# Reading a nanobody interface through its substitutions

The target is a peptidoglycan DD-metalloendopeptidase family protein from Phenylobacterium sp., possibly a single domain of it: REHEGVDYVATAGQTVTAPISGYVSKIGYAYPDDQTLRFVEIDNPALHLTARVFYVDPGVAVGDAVAIGHPIGAAHSLQQRYRGITDHVHLEIAEAGQKVDAQRLILARNETVPVEAAGD

The starting binder is a nanobody: QVQLQESGGGLVQAGGSLRLSCAAAGRTSSILTVGWFRQAPGKEREFVGTMFLEVGKTYYADSVKGRFIISRDNAKNTVYLQMNSLKPEDTAVYYCAAKLDSDSTGWGYYYWGQGTQVTVSS

Predicted complex (target, then binder):
């Protein structure tokens, strides 16, 4: 399967935390044909960033404020859809509506203000 | 497609109040939030506050918290920014912006108004 984003190993039921601060803007589905695999979307309008964390049973609701590191739910097992795969969560980040390298942005946030617009 | 128009800007004395309006037209049913931003000359655009339309929750930047209030007209596609206890540093062009939801294959988009000038004199 081709992915745009970053995968983090996570045992089913493991607590998943917010990768950015912001406001929960959407609880959605990773695939149109599967209502068991969901995502939490967090919007940070001050930084022009939006993050989606996939394969999470949500522990938050649309409109909630979250800080970076705040629990947002629990990892959902991927075994029903992808037998034998290592269970993980998947992170995607967009800046101004364009997907960007999530790992680079996460590292930059540890030390500085948000980076300028970037490509994949 | 969504079009946004701000109104209500003007000149006001420090300590005064002003109410801005953001009227939305077009495909307004897909709007998730309406936010307010401002930009002073020579500065980057700054987030002021936002309202989630479905649940009515509001959030504000620290610089305006307790002084600015976002509200909505129940009958229509208009969001307001009530600005109280205004300071000269609140002088800026104020923009409203709508974040629209998209399906699971796309990302939300911000649509911007043209802006309205607010000038706070000492």
């Amino acid at each position: 399967r081709e992915h745009e984003g970053v995968d983090y190993v996570a045992t089913a039921g493991q607590t998943v935390t917010a990768p950015i601060s912001g406001y929960v803007s959407k609880i959605g589905y990773a695939y149109p044909d599967d209502q068991t695999l969901r995502f939490v979307e967090i919007d940070n309008p001050a930084l022009h960033l939006t993050a989606r964390v996939f394969y999470v049973d949500p522990g938050v609701a649309v409109g909630d404020a979250v800080a970076i590191g705040h629990p947002i739910g629990a990892a959902h097992s991927l075994q029903q859809r992808y037998r034998g795969i290592t269970d993980h969560v998947h992170l995607e980040i967009a800046e101004a509506g364009q997907k960007v390298d999530a790992q680079r942005l996460i590292l930059a946030r540890n030390e500085t203000v948000p980076v300028e617009a970037a490509g994949d | 497609q969504v079009q946004l128009q701000e109104s209500g800007g003007g000149l006001v004395q420090a300590g005064g109040s002003l109410r801005l309006s953001c009227a939305a037209a077009g495909r307004t049913s897909s709007i998730l939030t309406v936010g307010w931003f401002r930009q002073a000359p020579g500065k980057e655009r700054e987030f002021v506050g936002t309202m989630f339309l479905e649940v009515g929750k509001t959030y504000y930047a620290d610089s305006v918290k307790g002084r600015f209030i976002i509200s909505r007209d129940n009958a229509k596609n208009t969001v307001y920014l009530q600005m109280n206890s205004l300071k000269p540093e609140d002088t800026a062009v104020y923009y409203c912006a709508a974040k629209l939801d998209s399906d699971s294959t796309g990302w939300g988009y911000y649509y911007w108004g043209q802006g309205t000038q607010v000038t706070v004199s000492s």

The site spans several target strands and adjoining loops, including Tyr23, Lys26, Asp43, Pro45, Arg52 and Gly63 to Ala65. The nanobody initially meets it with its CDR2 and CDR3 loops and part of its framework. Numbering runs sequentially along each chain, not by an antibody scheme. All structures and outcomes here are computed, not measured.

## Trial 1: Lys99→Thr and Asp101→Lys

The starting design is the first running best. Its Lys99 forms a salt bridge with target Asp43 and a hydrogen bond with target Thr50, while its Asp101 pairs with target Lys26. What do threonine and lysine do here?

Result: The pair is predicted to diminish binding greatly, and no reliable pose emerges. Removing one charge and reversing the other probably breaks both salt bridges.

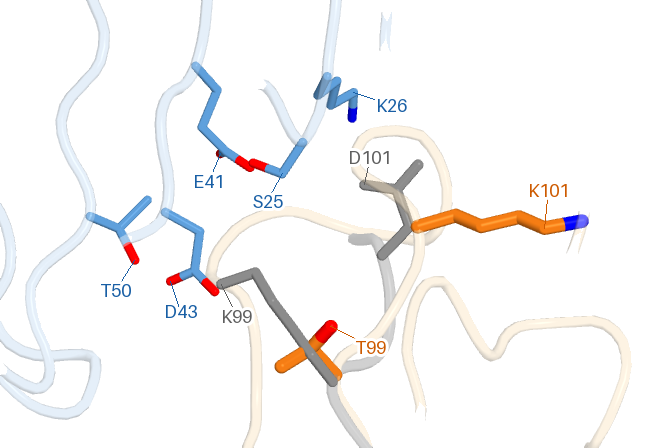
Lys99→Thr and Asp101→Lys overlaid on the earlier pose, with old side chains gray, new ones orange, and target residues including Lys26 and Asp43 blue. In every panel, a dashed line is a polar contact in that particular model; some don't hold up in repeat predictions, and the text doesn't count them.

## Trial 2: Asp101→Tyr and Ser102→His

Binder Asp101 and the backbone of Ser102 both hold target Lys26. How do two ring-bearing replacements fare?

Result: There is a large predicted loss, and the binder's placement is uncertain. Lost charge pairing or added bulk could be responsible.

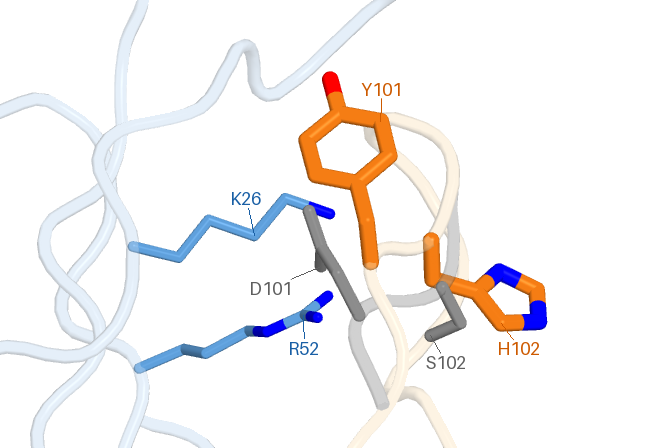
Asp101→Tyr and Ser102→His near target Lys26 and Arg52.

## Trial 3: Tyr110→Phe

Binder Tyr110 hydrogen-bonds to target Asp43. What happens without its hydroxyl?

Result: Predicted affinity decreases, with no dependable pose. Phenylalanine keeps the ring, which suggests that the hydroxyl's bond to the carboxylate matters.

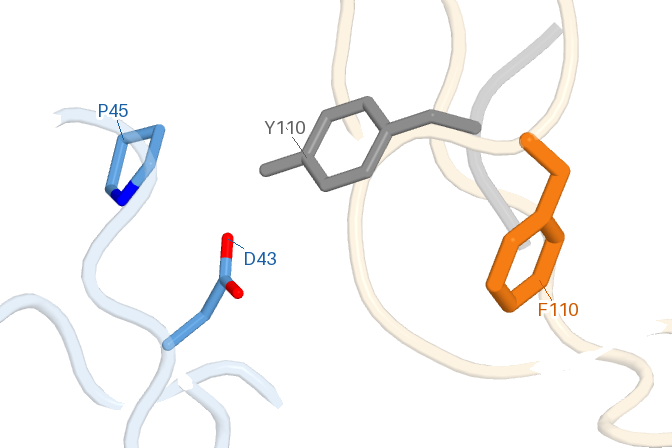
Tyr110→Phe overlaid on the earlier pose, beside target Asp43 and Pro45.

## Trial 4: Val55→Pro and Trp107→Tyr

Binder Val55 grazes target Val62, while binder Trp107 rests against target Thr50, Ala51, Arg52, Glu92, Ala94 and Lys99. What follows from proline and a smaller aromatic ring?

Result: The variant comes out far behind in the prediction and cannot be placed reliably. Tyrosine may cover too little of this broad patch, or proline may distort CDR2.

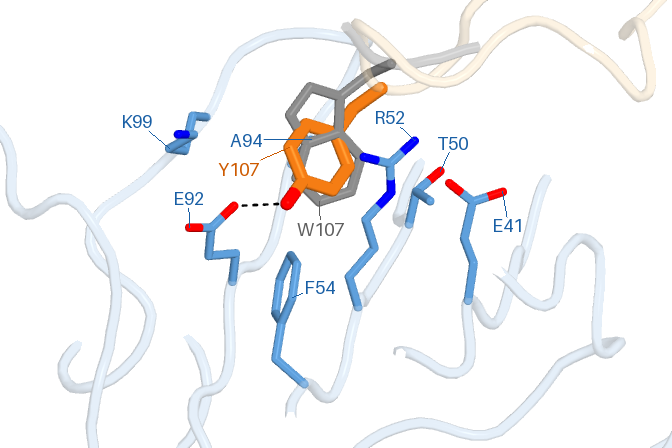
Trp107→Tyr among target Thr50, Arg52, Glu92 and Ala94.

## Trial 5: Tyr59→Phe and Asp101→Tyr

Binder Tyr59 lies against target Tyr23 and hydrogen-bonds to the target backbone at Gly63 and Ala65. What if it loses its hydroxyl while binder Asp101, the partner of target Lys26, becomes tyrosine?

Result: Predicted affinity decreases sharply, leaving the pose unresolved. Each substitution removes a bonding group, so either could explain the drop.

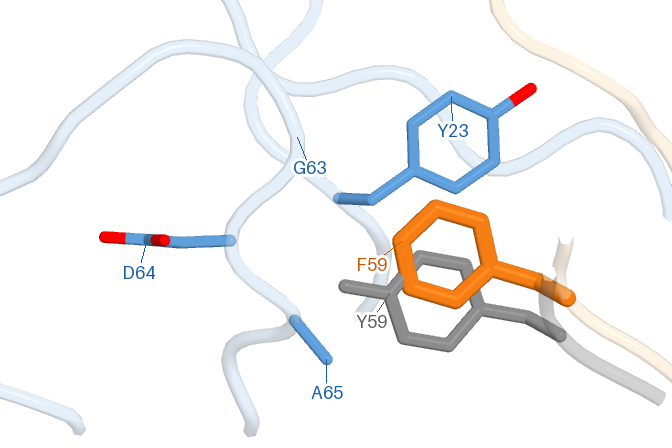
Tyr59→Phe beside target Tyr23, Gly63 and Ala65.

## Trial 6: Ser104→Gly and Gly108→Ser

The backbone of binder Ser104 hydrogen-bonds to target Arg52, whereas binder Gly108 has no consistent contact. Does swapping these residues matter?

Result: A predicted gain makes this the running best. Neither new residue contacts the target consistently. Binder Leu32 replaces binder Phe52 against target Ser25, binder Tyr59 loses its packing on target Gly63, and binder Lys99 loses its bond to target Thr50. These contacts do not readily explain the gain.

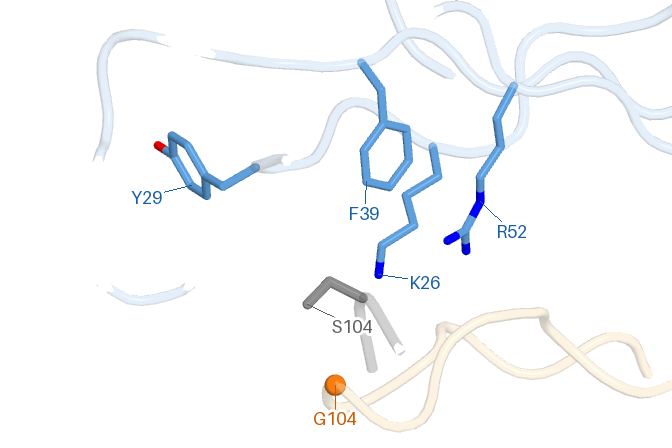
Ser104→Gly near target Lys26, Tyr29 and Arg52.

## Trial 7: Leu32→Ile

In CDR1, binder Leu32 now sits against target Ser25. What does moving the side chain's branch point do?

Result: Isoleucine is predicted to boost binding and is carried forward. It only brushes target Ser25, but binder Tyr59 regains its packing on target Gly63, and binder Ser102 adds a hydrogen bond to target Lys26. The benefit may therefore be indirect.

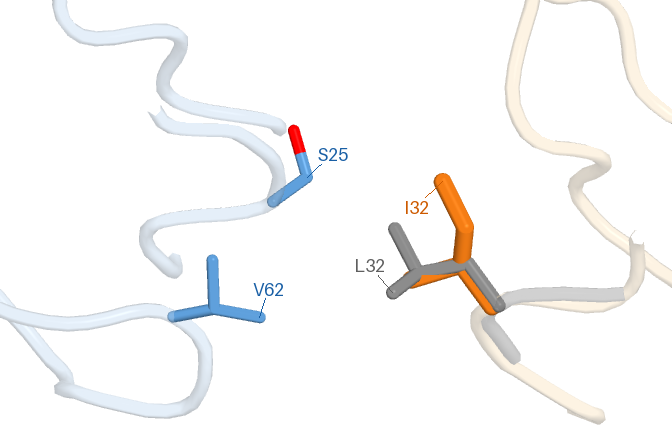
Leu32→Ile near target Ser25 and Val62.

## Trial 8: Thr50→Arg and Ser102→Asn

Binder Thr50, in CDR2, touches target Tyr23, and binder Ser102 bonds to target Lys26 through backbone and side chain. How do larger polar residues compare?

Result: The variant is far inferior by the score and has no trustworthy pose. Arginine may crowd target Tyr23, or asparagine may disturb the bonds to target Lys26.

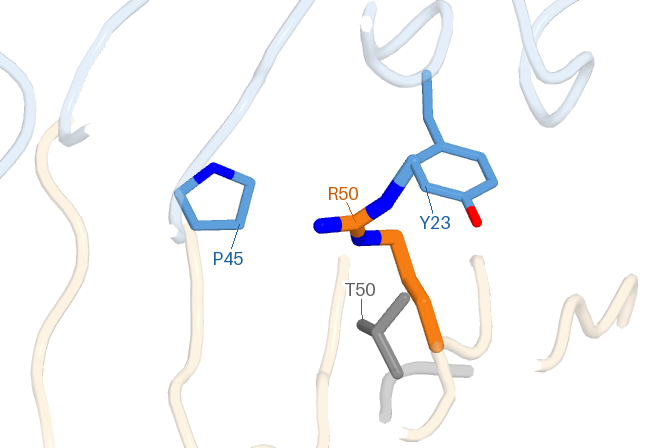
Binder Thr50→Arg beside target Tyr23 and Pro45.

## Trial 9: Tyr110→Phe

In the running best, binder Tyr110 both presses against target Asp43 and hydrogen-bonds to it. How does phenylalanine fare in this setting?

Result: It again brings a predicted loss. Binder Phe110 makes no lasting contact, suggesting that the hydroxyl holds the ring in place. Elsewhere, binder Ser108 gains a bond to target Glu41, while binder Tyr59 loses its bond to target Ala65.

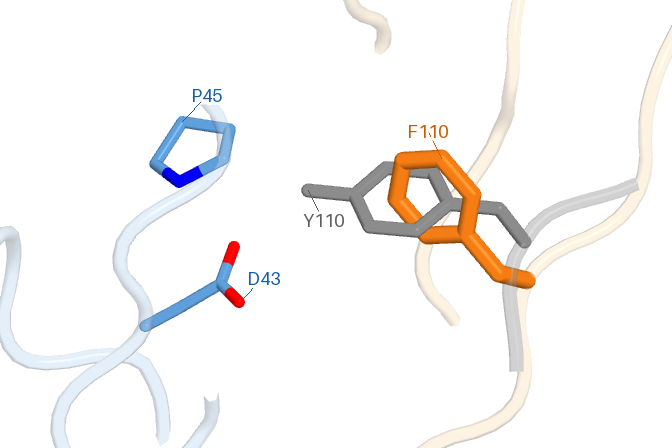
Tyr110→Phe beside target Asp43 and Pro45.

## Trial 10: Tyr110→Val

What if small, branched valine replaces binder Tyr110 against target Asp43?

Result: Predicted affinity decreases greatly, and no clear pose is found. Valine probably supplies neither the reach nor the hydrogen bond that this acidic spot favors.

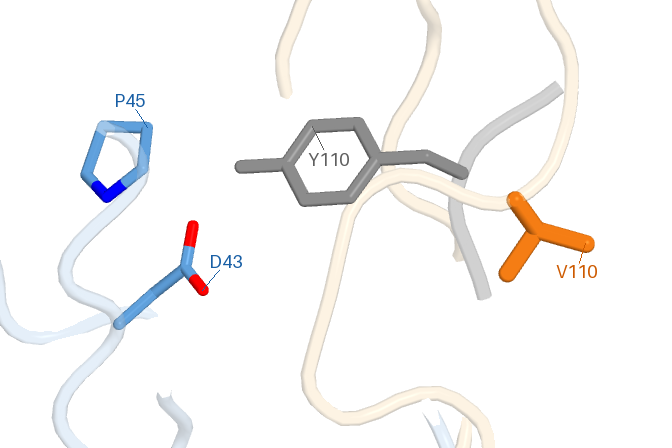
Tyr110→Val overlaid on the earlier pose, near target Asp43 and Pro45.

## Trial 11: Thr105→Tyr and Trp107→Lys

The backbone of binder Thr105 bonds to target Arg52, and binder Trp107 covers the patch around target Arg52 and Glu92. What do tyrosine and lysine offer?

Result: The pair comes out behind in the prediction. Binder Tyr105 meets target Ala30 and binder Lys107 meets target Gly97, while binder Tyr110 loses its packing on target Asp43. The new contacts apparently fail to replace the backbone bond and the broad indole surface.

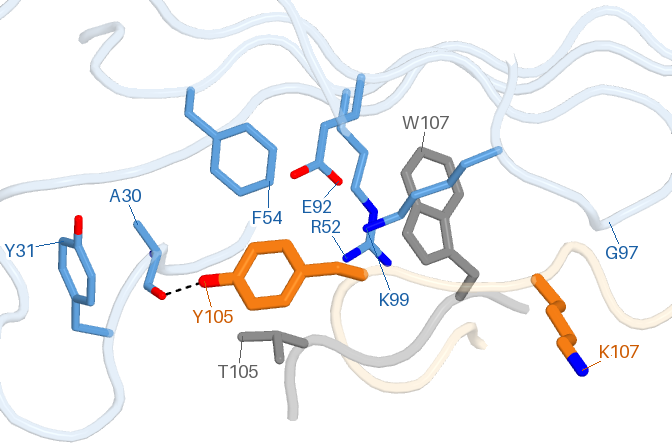
Thr105→Tyr and Trp107→Lys near target Ala30, Arg52, Glu92 and Gly97.

## Trial 12: Asp101→Gln and Ser102→Trp

Binder Asp101 and Ser102 both engage target Lys26. What happens with a neutral amide and an indole in their places?

Result: The predicted loss is large, with no credible placement. Glutamine cannot form the salt bridge, and tryptophan may crowd the loop.

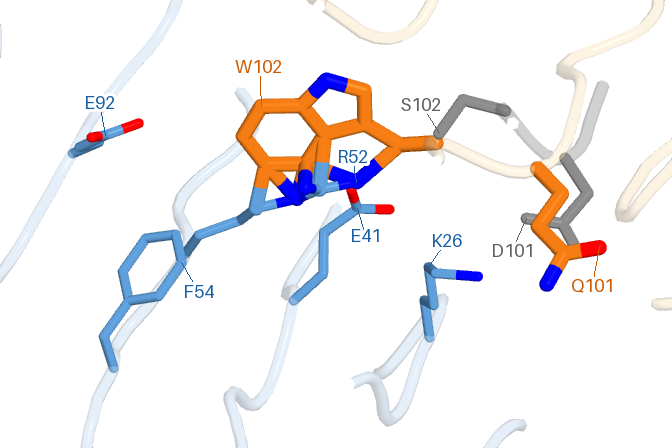
Asp101→Gln and Ser102→Trp near target Lys26, Glu41 and Arg52.

## Trial 13: Lys99→Leu and Ser102→Pro

Binder Lys99 pairs with target Asp43, and binder Ser102 bonds to target Lys26. How do two nonpolar replacements fare?

Result: Together they are predicted to diminish binding. Binder Leu99 still touches target Asp43, but binder Pro102 has no regular partner, and binder Thr105 loses its bond to target Arg52. Added contacts with target Ser25, Glu41 and Ala51 apparently do not compensate. Proline may constrain the loop unfavorably.

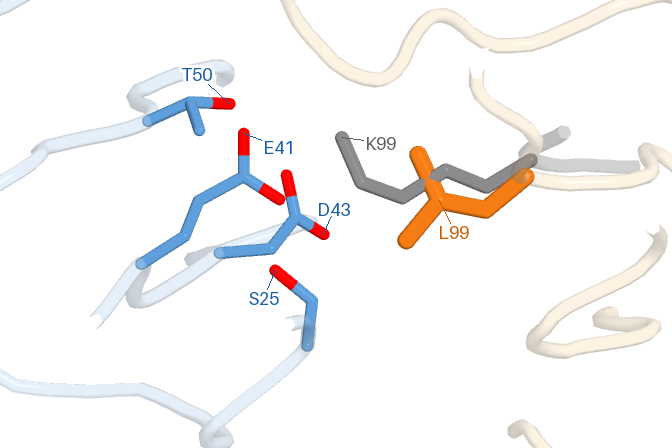
Binder Lys99→Leu near target Ser25, Glu41 and Asp43.

## Trial 14: Thr33→Ser and Lys99→Leu

Binder Thr33, in CDR1, has no consistent target contact. What if it becomes serine while leucine replaces binder Lys99, the salt-bridge partner of target Asp43?

Result: Predicted affinity increases, and both substitutions join the running best. Binder Ser33 has no steady partner, and binder Leu99 rests on target Asp43. Packing is gained at target Ser25, Lys26 and Ala51, although binder Phe52 leaves target Val24 and Val62 and binder Ser102 loses its side-chain bond. The salt bridge seems dispensable here, but neither substitution can take sole credit.

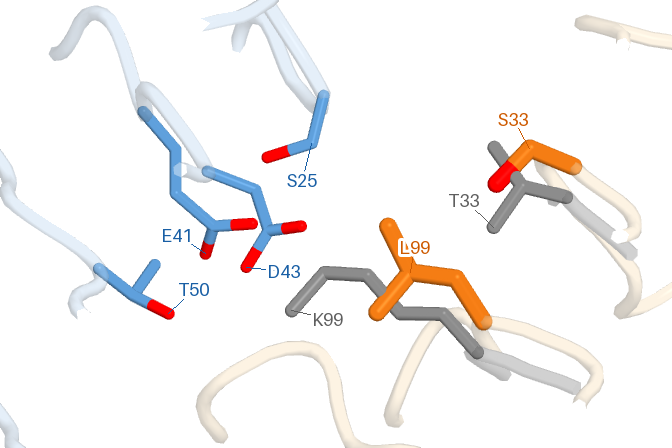
Binder Thr33→Ser and Lys99→Leu near target Ser25 and Asp43.

## Trial 15: Tyr110→Ile

Binder Tyr110 retains its packing and hydrogen bond with target Asp43. How does isoleucine compare?

Result: It is far inferior by the score, and its pose is uncertain. Like valine, it lacks both ring and hydroxyl, a likely reason for the drop.

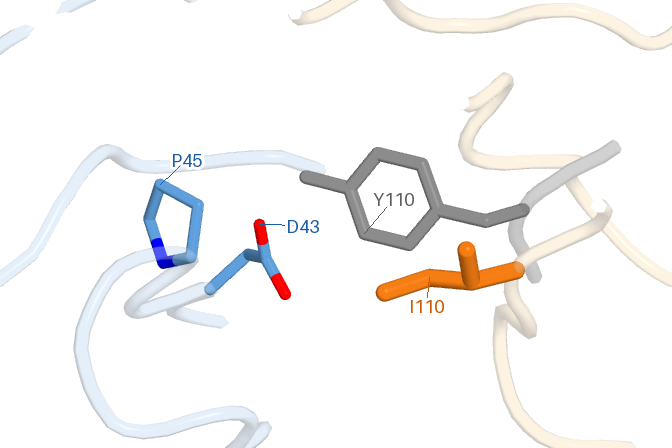
Tyr110→Ile beside target Asp43 and Pro45.

## Trial 16: Tyr59→Gly and Tyr110→Ser

Binder Tyr59 engages target Tyr23, Gly63 and Ala65, while binder Tyr110 engages target Asp43. What does shrinking both do?

Result: A large predicted loss follows, without a settled pose. Glycine removes a whole side chain, and serine's hydroxyl probably cannot reach as far as tyrosine's.

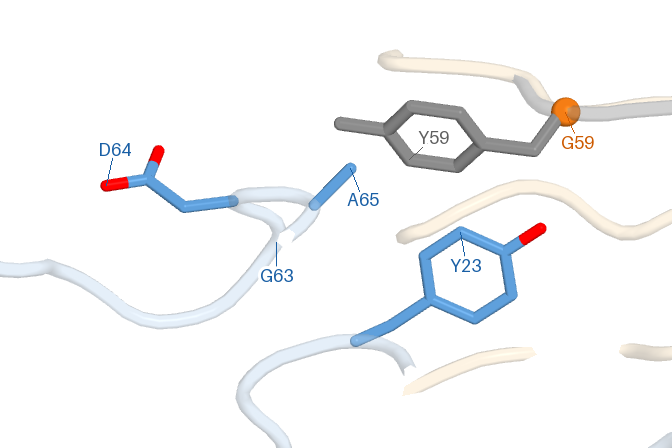
Tyr59→Gly overlaid on the earlier pose, near target Tyr23, Gly63 and Ala65.

## Trial 17: Leu99→Lys and Gly106→Asn

Binder Leu99 touches target Asp43, and the backbone of binder Gly106 bonds to target Arg52. What if lysine returns and asparagine replaces glycine?

Result: The variant comes out behind in the prediction, even though binder Lys99 forms salt bridges with target Glu41 and Asp43. Binder Asn106 only skims target Arg52, and binder Gly104 shifts its backbone bond from target Lys26 to Arg52. The loop may need glycine's flexibility, though lysine could also contribute.

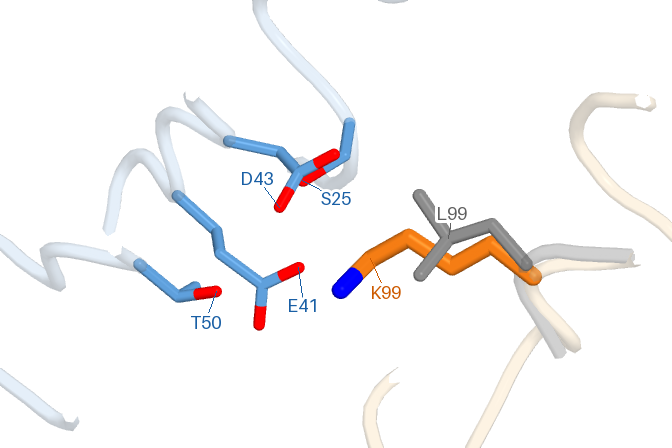
Binder Leu99→Lys near target Ser25, Glu41 and Asp43.

## Trial 18: Ile32→Ser and Gly104→Asp

Binder Ile32 lies against target Ser25, and the backbone of binder Gly104 bonds to target Lys26. What do more polar residues change?

Result: Predicted affinity is essentially unchanged, so the running best stays. Binder Ser32 grazes target Ser25, while binder Asp104 gains packing and a backbone-to-backbone bond with target Tyr29. Losses elsewhere, including the bond from binder Gly106 to target Arg52, may offset this.

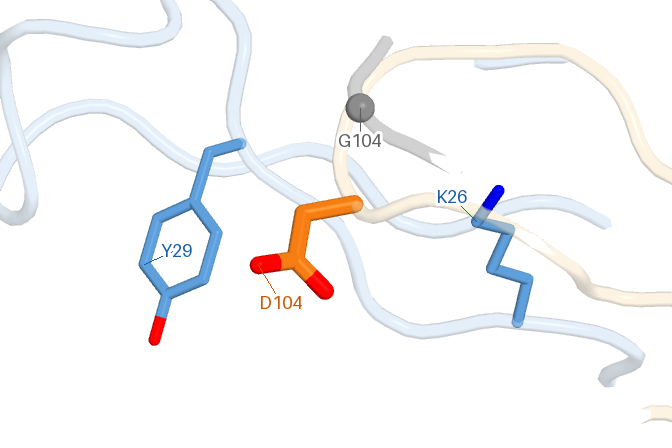
Gly104→Asp near target Lys26 and Tyr29, with the old binder overlaid on the new pose.

## The overall best design

The best design comes from trial 14 and carries Leu32→Ile, Thr33→Ser, Lys99→Leu, Ser104→Gly and Gly108→Ser. It comes out far ahead of the start in the prediction, with a confidently modelled interface.

Its sequence is: QVQLQESGGGLVQAGGSLRLSCAAAGRTSSIISVGWFRQAPGKEREFVGTMFLEVGKTYYADSVKGRFIISRDNAKNTVYLQMNSLKPEDTAVYYCAALLDSDGTGWSYYYWGQGTQVTVSS

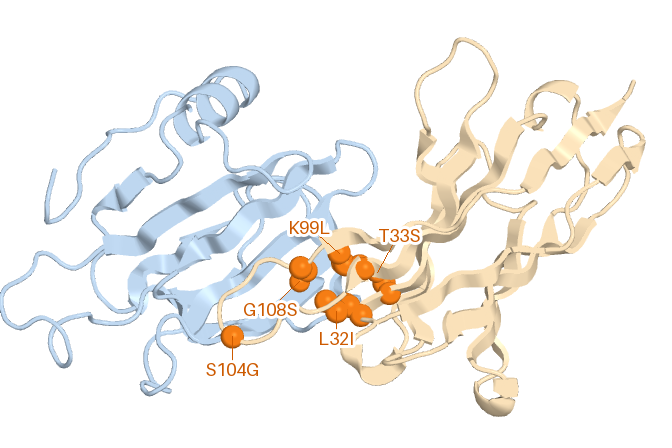
The final complex, with the target pale blue, the binder pale orange and the substituted side chains as orange spheres.

## What this target wants from a binder

The predictions favor aromatic side chains across the site. Binder Tyr110 has the clearest support, offering a ring and hydroxyl to target Asp43. Binder Trp107 covers the patch around target Arg52, and binder Tyr59 combines packing on target Tyr23 with bonds to the target backbone. An acidic residue at binder position 101 appears to suit target Lys26. The evidence for these last three comes only from paired substitutions. Binder Phe37, Phe47 and Phe52 add packing, and binder Lys57 pairs with target Asp64, but these positions are untested.

The predictions also favor small residues at binder positions 102, 104 and 106, where the backbone bonds to target Lys26 and Arg52, although aspartate at 104 is tolerated alongside Ser32. On the binder they prefer Ile32, Gly104 together with Ser108, and Ser33 together with Leu99. They disfavor removing the hydroxyl at 110, and substitution pairs that shrink the contacting aromatics, remove the negative charge at 101, or put bulk or proline at 102.